# Mutating a minibinder against a Wolbachia JAB domain-containing protein

The binder covered a surface formed mainly by two helical stretches of its target, a JAB domain-containing protein from an unclassified Wolbachia. Hydrophobic side chains lay there among charged ones. All structures were computed, and so was every verdict on whether a mutation helped, hurt or preserved binding; nothing was measured.

Target sequence: MKHKKYFDTRLPITNDSKKLAEYLMEQSDREHLRVFYMDERHYLLAEEVYDIFKIDETAIYTRKLMEQGLRVGASSMIVSHNYPEREAPTEGDVSIVRKLVIACPSVEIDLVDYKTVTEYGCFSFKKQGLIQEGYTIIWKDEVVWKDDKEYKNAIREDNYKVEKLH

Starting binder, 71 residues: MKSRKEYYLKIAKAFDEDLEEVIEKLSDEDIEEVDETVERAEDESGTDPEFVAEVAALALKRLKYKYERRQ

Computed backbone of the complex, before any changes:
């Protein structure tokens, strides 16, 4: 029996973060952005998928995401960058989050979280305190995502540091 | 001294957006909100003029939807 691919929307999207993470991890068969556009109580208004092979054009994604949020009347959103392989947040992900944090107030949409997701795990920018202006991420070691051990270590809080930009 | 509405009209043309009507109807309060958003984007983006223009266009689009809902 095939399971439904859509998240259960009878509760706020943020009601059960573990259930949301498991749903997103099951959606990692190819690289894409997935956006939950929500109302002020985090009930789902629209779930959008943007198929991409690599996230290199961050400005285009910022405008596209905000315009759809305006169209559906969203008050908040969660963005998920899903991969078929293990990957830490990249400089591209940091650039997208930085731009979203700046742009979201212009459309009165709250960026609740940005996640990087594989079938093996999730990295939450919100949980790590990274939904904010004026920061960068410095990984303590050169990051090469080749197996579960390295991915697991990278998502641990002690493998990177956050520095304020001057 | 440049008019803020003239600046926003230039942005609307650059993005081929139909924002002329809403820009003409902007209150002083609306102009201040868009100006604050633009200033924040300039400060945070490291002088990326295309991104700043996109933020302005987005703010104007929000106001367009807001005005269309005032019936």
């Amino acid at each position: 029996m095939k399971h439904k691919k859509y998240f259960d929307t009878r509760l706020p999207i943020t009601n059960d973060s573990k259930k949301l993470a498991e749903y997103l991890m099951e959606q990692s068969d190819r690289e894409h952005l997935r956006v939950f556009y929500m109302d002020e109580r985090h009930y789902l208004l629209a779930e959008e998928v943007y198929d991409i092979f690599k996230i290199d054009e961050t400005a285009i994604y910022t405008r596209k995401l905000m315009e759809q949020g305006l169209r559906v009347g969203a008050s908040s959103m969660i963005v998920s960058h899903n991969y078929p392989e293990r990957e830490a947040p990249t400089e591209g992900d940091v650039s997208i989050v930085r731009k979203l944090v700046i742009a979201c107030p212009s459309v009165e949409i709250d960026l609740v979280d940005y996640k990087t997701v594989t079938e093996y795990g999730c990295f939450s920018f919100k949980k790590q305190g990274l939904i904010q202006e004026g920061y960068t991420i410095i990984w303590k070691d050169e990051v090469v995502w080749k197996d579960d051990k390295e991915y697991k270590n990278a998502i641990r809080e002690d493998n990177y540091k956050v520095e304020k930009l001057h | 001294m440049k008019s803020r509405k003239e600046y926003y009209l230039k942005i609307a043309k650059a993005f081929d957006e139909d924002l002329e009507e809403v820009i003409e109807k902007l209150s002083d309060e609306d102009i201040e909100e868009v100006d604050e958003t633009v200033e924040r984007a300039e400060d945070e983006s490291g002088t990326d003029p295309e991104f700043v223009a996109e933020v302005a266009a987005l703010a104007l689009k929000r106001l367009k939807y807001k005005y269309e809902r005032r019936q």

The binder's fourth helix lay across target Arg63, Met66, Leu70, Ile102 and Val107, while its third ran past Pro105 and Ser106. Each mutant was made from, and compared with, the best design so far. Mutated residues always belong to the binder.

## 1. Position 37

With leucine in place of Thr37, the mutant was predicted to outperform the starting design. This third-helix position had touched target Ser106 and now also reached Pro105, while binder Ala59 settled against Ser106. The larger nonpolar side chain probably covered the proline ring better. Leucine was kept.

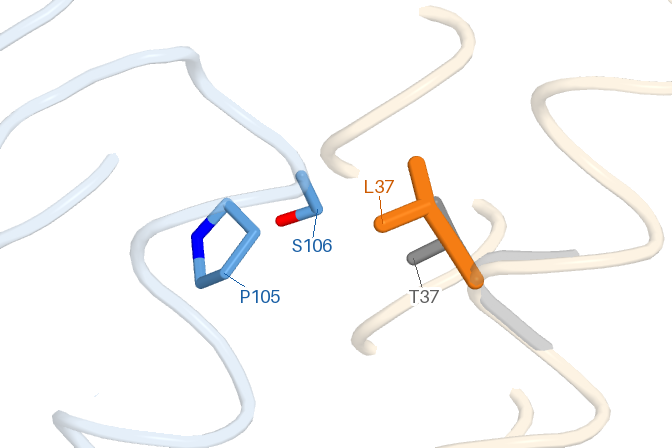
Leucine in place of Thr37 near Pro105 and Ser106, with the old side chain gray, the new one orange and target residues blue. Here and below, any dashes link polar atoms that lie close in one sampled model; some don't hold up in repeat predictions, and the text doesn't count them.

## 2. Positions 40 and 41

Far weaker binding was computed for isoleucine in place of Arg40 with leucine in place of Ala41. The original third-helix residues had only grazed target Thr136 and Ile102, respectively. The mutant could not be placed reliably on the target, so contacts offered no explanation.

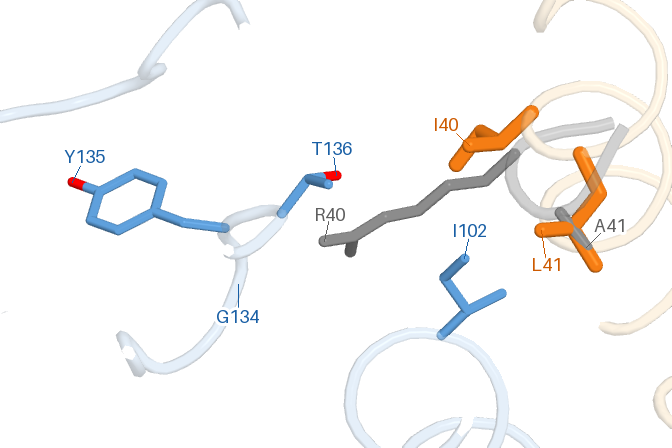
Isoleucine and leucine in place of Arg40 and Ala41, overlaid on the earlier pose near target Ile102 and Thr136.

## 3. Positions 58 and 61

Introducing tyrosine in place of Leu58 and methionine in place of Lys61 raised predicted binding. Leu58 had rested on target Met66 and Val107; tyrosine spread over Thr62, Arg63, Met66 and Ala103 and hydrogen-bonded to the Arg63 backbone. Methionine gave up lysine's salt bridge to target Glu67 but lay against Glu67 and Leu70. Broader packing along the fourth helix plausibly outweighed that loss. Both mutations were kept, their separate contributions unknown.

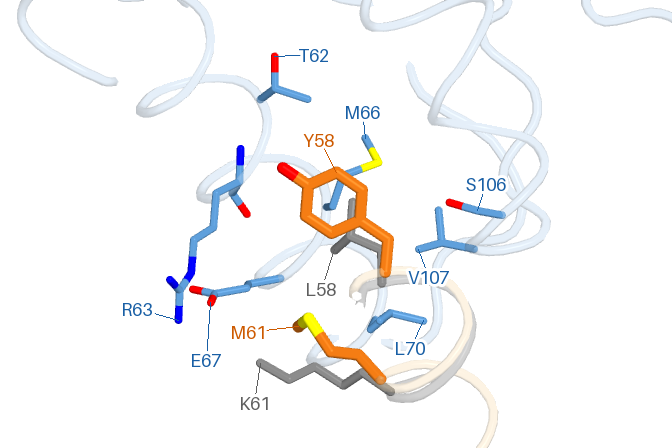
Tyrosine and methionine in place of Leu58 and Lys61, near target Arg63, Met66, Glu67 and Leu70.

## 4. Positions 51 and 58

Leucine in place of Phe51 with glutamine in place of Tyr58 performed far worse in the predictions than the best design so far. Leucine retained the fourth-helix contacts with target Lys99 and Ile102, but glutamine held only Met66. Losing the ring's broad coverage was the likelier cause, and a new salt bridge from binder Glu54 to target Arg63 did not compensate.

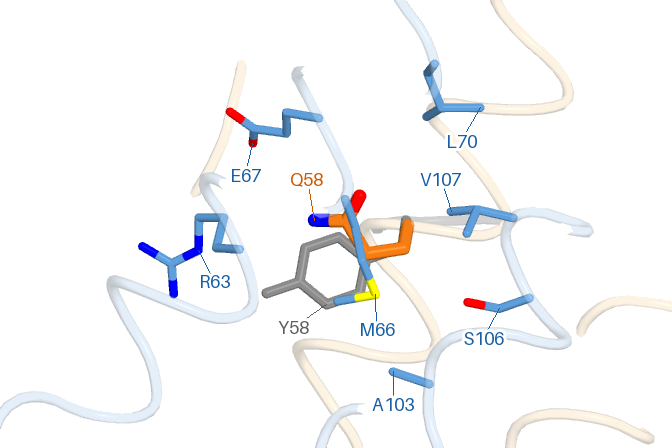
Glutamine in place of Tyr58, near target Arg63, Met66 and Ala103.

## 5. Positions 37 and 70

Tighter binding was computed for histidine in place of Leu37 with alanine in place of Arg70. Histidine kept target Ser106 but lost Pro105, and binder position 70 made no lasting contact either way. Binder Arg69 gained a hydrogen bond to the target's Leu70 backbone, while binder Arg62 lost one to the Ser106 backbone. These exchanges did not clearly explain the gain. Both mutations were carried forward.

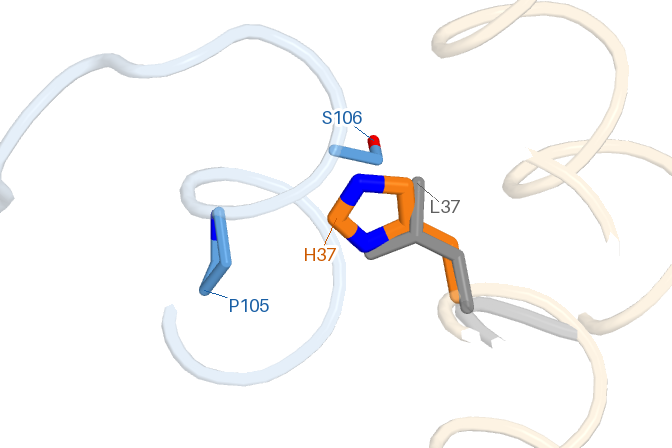
Histidine in place of Leu37, near target Pro105 and Ser106.

## 6. Positions 40 and 44

Lysines in place of Arg40 and Glu44 left predicted binding about the same. Arg40 had hydrogen-bonded to the target's Ile102 backbone, touched Pro105 and formed a salt bridge with Glu133; lysine kept none of this. Lys44, however, turned a like-charge encounter with Glu133 into a salt bridge. Loss and gain may have cancelled, and neither mutation was kept.

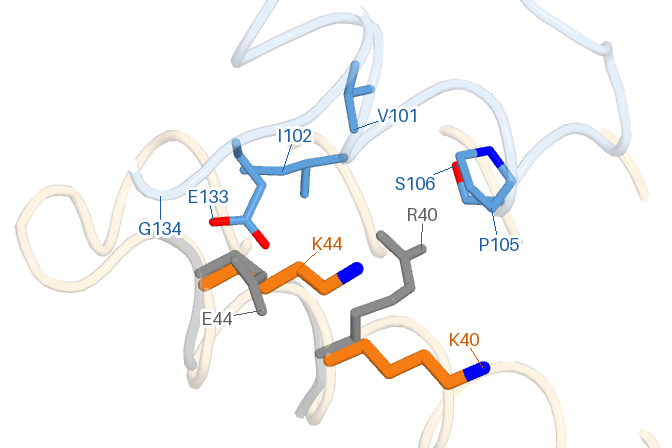
Lysines in place of Arg40 and Glu44, near target Ile102, Pro105 and Glu133.

## 7. Positions 33, 51 and 58

A mutant with glutamine in place of Glu33, histidine in place of Phe51 and phenylalanine in place of Tyr58 fared far worse in the predictions. Glutamine removed a like-charge pairing with target Glu108, and phenylalanine preserved tyrosine's packing without its hydrogen bond. Histidine lost target Lys99 and scarcely reached Ile102, suggesting that a polar ring suited this hydrophobic contact poorly.

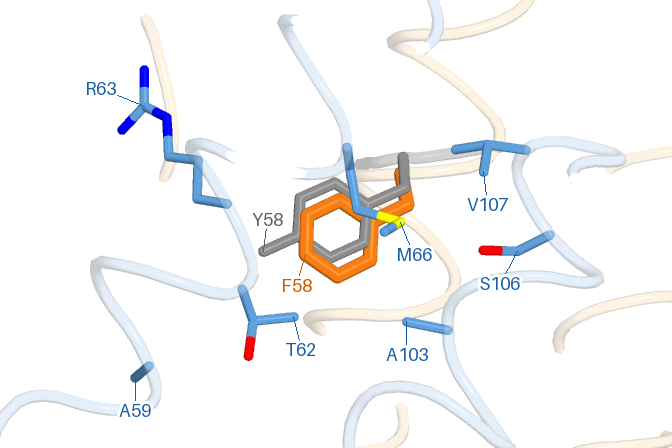
Phenylalanine in place of Tyr58, near target Thr62, Arg63, Met66 and Ala103.

## 8. Positions 15 and 51

Essentially unaltered binding was computed for leucine in place of Phe15 with methionine in place of Phe51. In the first helix, leucine stopped packing on target Arg63 but retained the backbone hydrogen bond to it. Methionine still lay on target Lys99 and Ile102, so a flexible hydrophobic chain could apparently substitute for the ring. Neither mutation was kept.

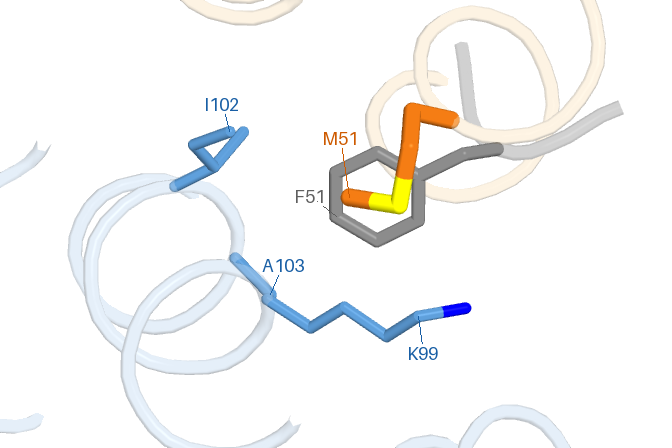
Methionine in place of Phe51, near target Lys99 and Ile102.

## 9. Positions 51 and 62

Tyrosine in place of Phe51 with glutamate in place of Arg62 sharply lowered predicted binding. Arg62 had lain across target Leu70 and Val107 and formed a salt bridge with Glu108. No trustworthy pose emerged for the mutant. Repulsion from Glu108 was a plausible cause, as was an added hydroxyl near target Ile102.

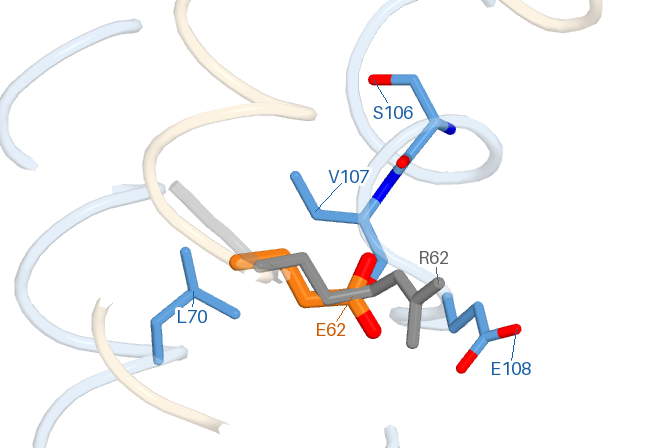
Glutamate in place of Arg62, near target Leu70, Val107 and Glu108.

## 10. Positions 58 and 65

Phenylalanine in place of Tyr58 with valine in place of Tyr65 was predicted to perform on par with the best design so far. Phenylalanine covered the same target residues without the hydrogen bond, suggesting that the ring mattered more than the hydroxyl, and pointing suspicion in mutant 7 elsewhere. Valine lost target Arg71 and only brushed Leu70. Both tyrosines stayed.

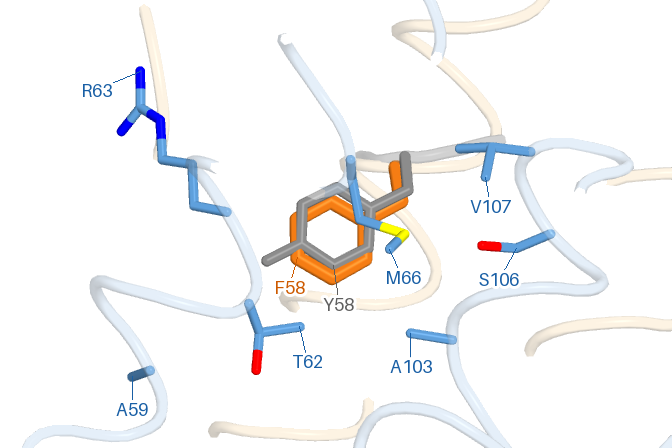
Phenylalanine in place of Tyr58, near target Thr62, Arg63, Met66 and Ala103.

## 11. Positions 15 and 62

Computed binding changed little with leucine in place of Phe15 and lysine in place of Arg62. Leucine behaved as in mutant 8. Lysine reproduced arginine's packing and its salt bridge to target Glu108, so either long, positive side chain seemed adequate. Neither mutation was adopted.

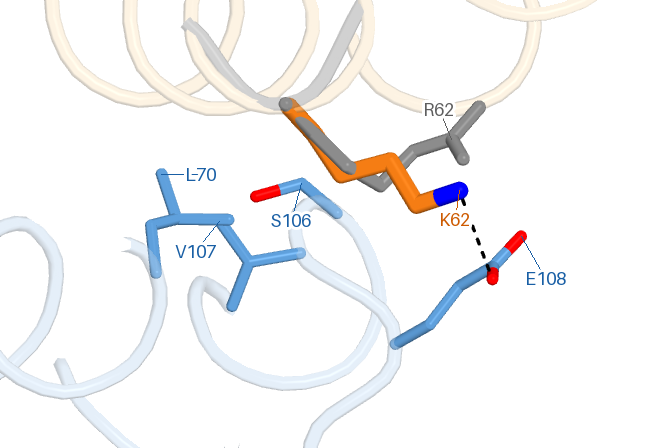
Lysine in place of Arg62, near target Leu70, Val107 and Glu108.

## 12. Position 55

Introducing glutamate in place of Val55 greatly lowered predicted binding. This fourth-helix valine had sat in light contact with target Ile102, Ala103 and Ser106. Glutamate packed on Ile102 and hydrogen-bonded to Ser106, but binder Glu44 lost target Ile102 and binder Phe51 lost Lys99. Burying a larger, charged group probably cost more than the hydrogen bond returned.

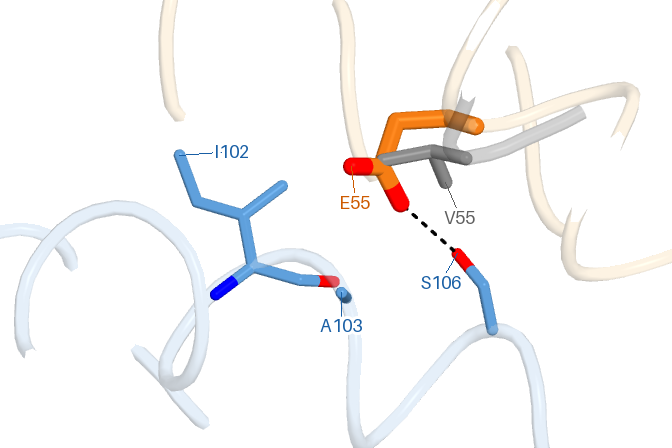
Glutamate in place of Val55, near target Ile102, Ala103 and Ser106.

## 13. Positions 15 and 33

Tryptophan in place of Phe15 with tyrosine in place of Glu33 roughly matched the best design so far in the predictions. Tryptophan rested on target Arg63 without the backbone hydrogen bond. Tyrosine traded proximity to target Glu108 for a hydrogen bond to the Ser106 backbone, while binder Arg40 released Ile102 and Pro105. These changes may have balanced, and neither mutation was kept.

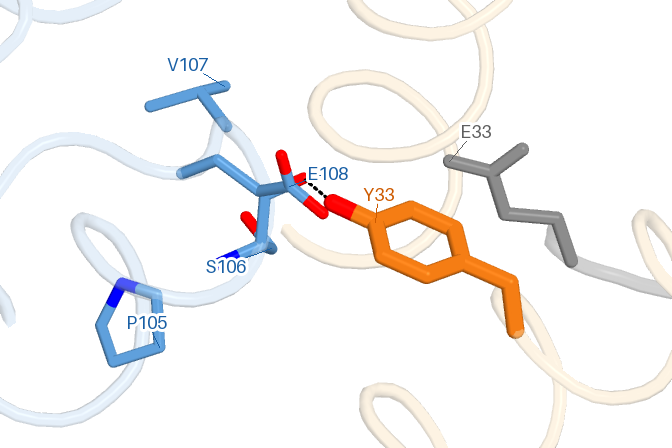
Tyrosine in place of Glu33, near target Ser106 and Glu108.

## 14. Positions 54 and 55

Much weaker binding was computed for leucine in place of Glu54 with histidine in place of Val55. Glu54 had only skimmed target Ala59. Both new residues met target Ile102, and histidine hydrogen-bonded to its backbone and to Ser106. However, the binder shifted, pulling its Arg40 and Glu44 off Ile102. As in mutant 12, position 55 seemed to lack room for a larger polar group.

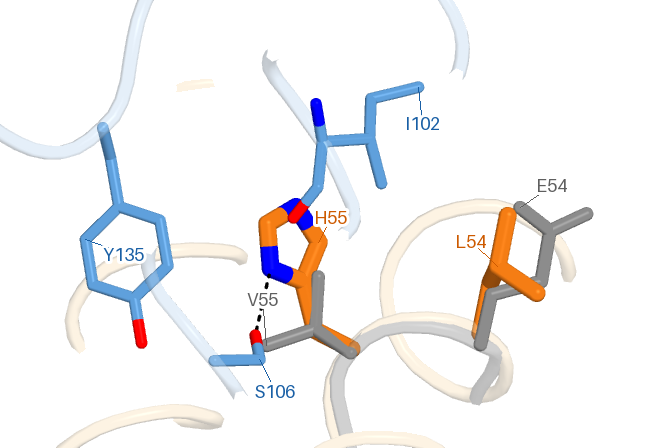
Leucine and histidine in place of Glu54 and Val55, near target Ile102, Ser106 and Tyr135.

## 15. Positions 17, 38 and 43

Proline in place of Glu17, alanine in place of Val38 and arginine in place of Asp43 together raised predicted binding. None of these positions, in the second and third helices, touched the target consistently before or after, so contacts did not explain the gain. All were carried forward.

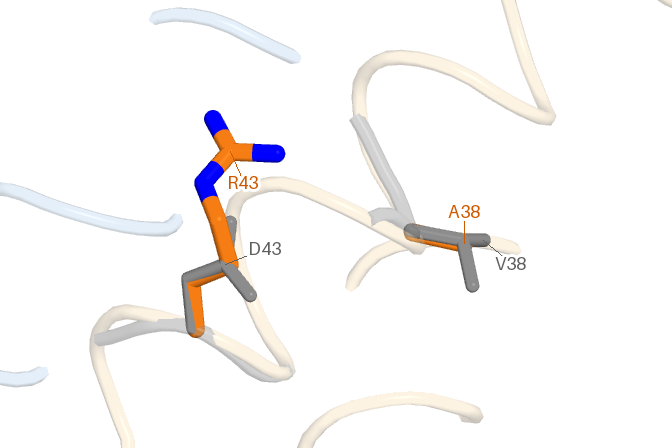
Alanine and arginine in place of Val38 and Asp43, with no target residue close enough to draw.

## 16. Positions 40 and 59

Tyrosine in place of Arg40 with leucine in place of Ala59 was predicted to perform far worse than the best design so far. Tyrosine packed on target Ile102 and hydrogen-bonded to Glu133, but lost arginine's hold on Pro105 and the Ile102 backbone. Leucine pressed on target Ser106, which alanine had merely grazed. Since Lys40 had shed those same contacts in mutant 6, crowding by either new residue seemed the likelier explanation.

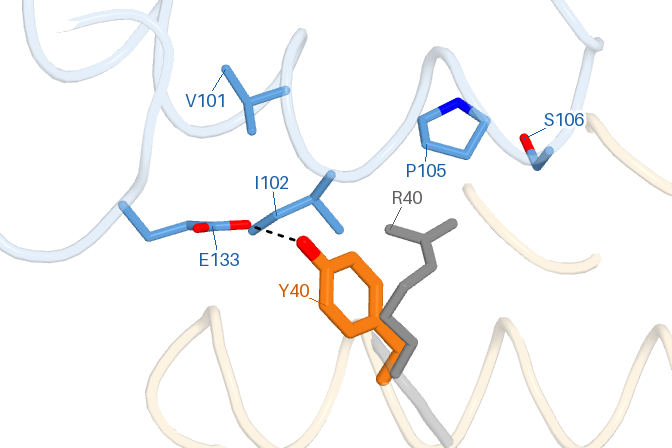
Tyrosine in place of Arg40, near target Ile102, Pro105 and Glu133.

## The best design overall

Mutant 15 was the best, with a confidently modelled interface and far better predicted binding than the start. It carried Pro17, His37, Ala38, Arg43, Tyr58, Met61 and Ala70.

Final sequence: MKSRKEYYLKIAKAFDPDLEEVIEKLSDEDIEEVDEHAERAERESGTDPEFVAEVAAYALMRLKYKYERAQ

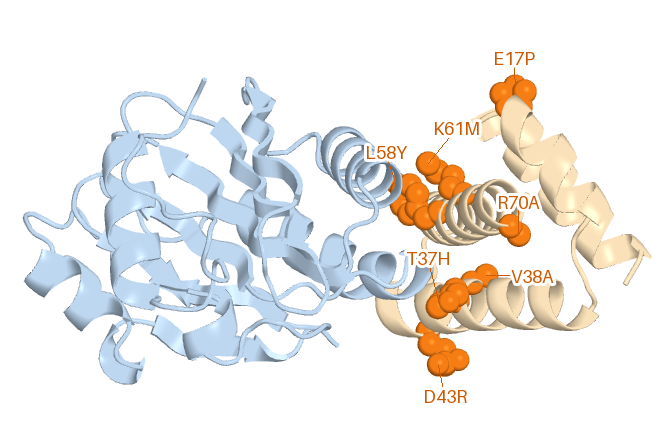
The final complex, with the target pale blue, the binder pale orange and side chains differing from the start as orange spheres.

## What this target wants from a binder

The predictions favored an interface carried by the binder's fourth helix. It had an aromatic ring at 58 over target Arg63 and Met66, methionine at 61 against Leu70, and phenylalanine or methionine at 51 on Lys99 and Ile102. Position 55 suited a small hydrophobic residue, and 62 a long, positive one facing Glu108. On the third helix, leucine or histidine served at 37 beside target Ser106, and arginine at 40 beside Ile102 and Pro105. Binder positions 15 and 65 appeared tolerant.

The clearest thing to avoid was glutamate at 55. Histidine there, polar groups at 51, glutamine at 58, a negative charge at 62, isoleucine or tyrosine at 40, and leucine at 41, 54 or 59 were also suspect, though tested only in combinations. Overall, the predictions favored preserving hydrophobic packing over adding hydrogen bonds that disturbed it.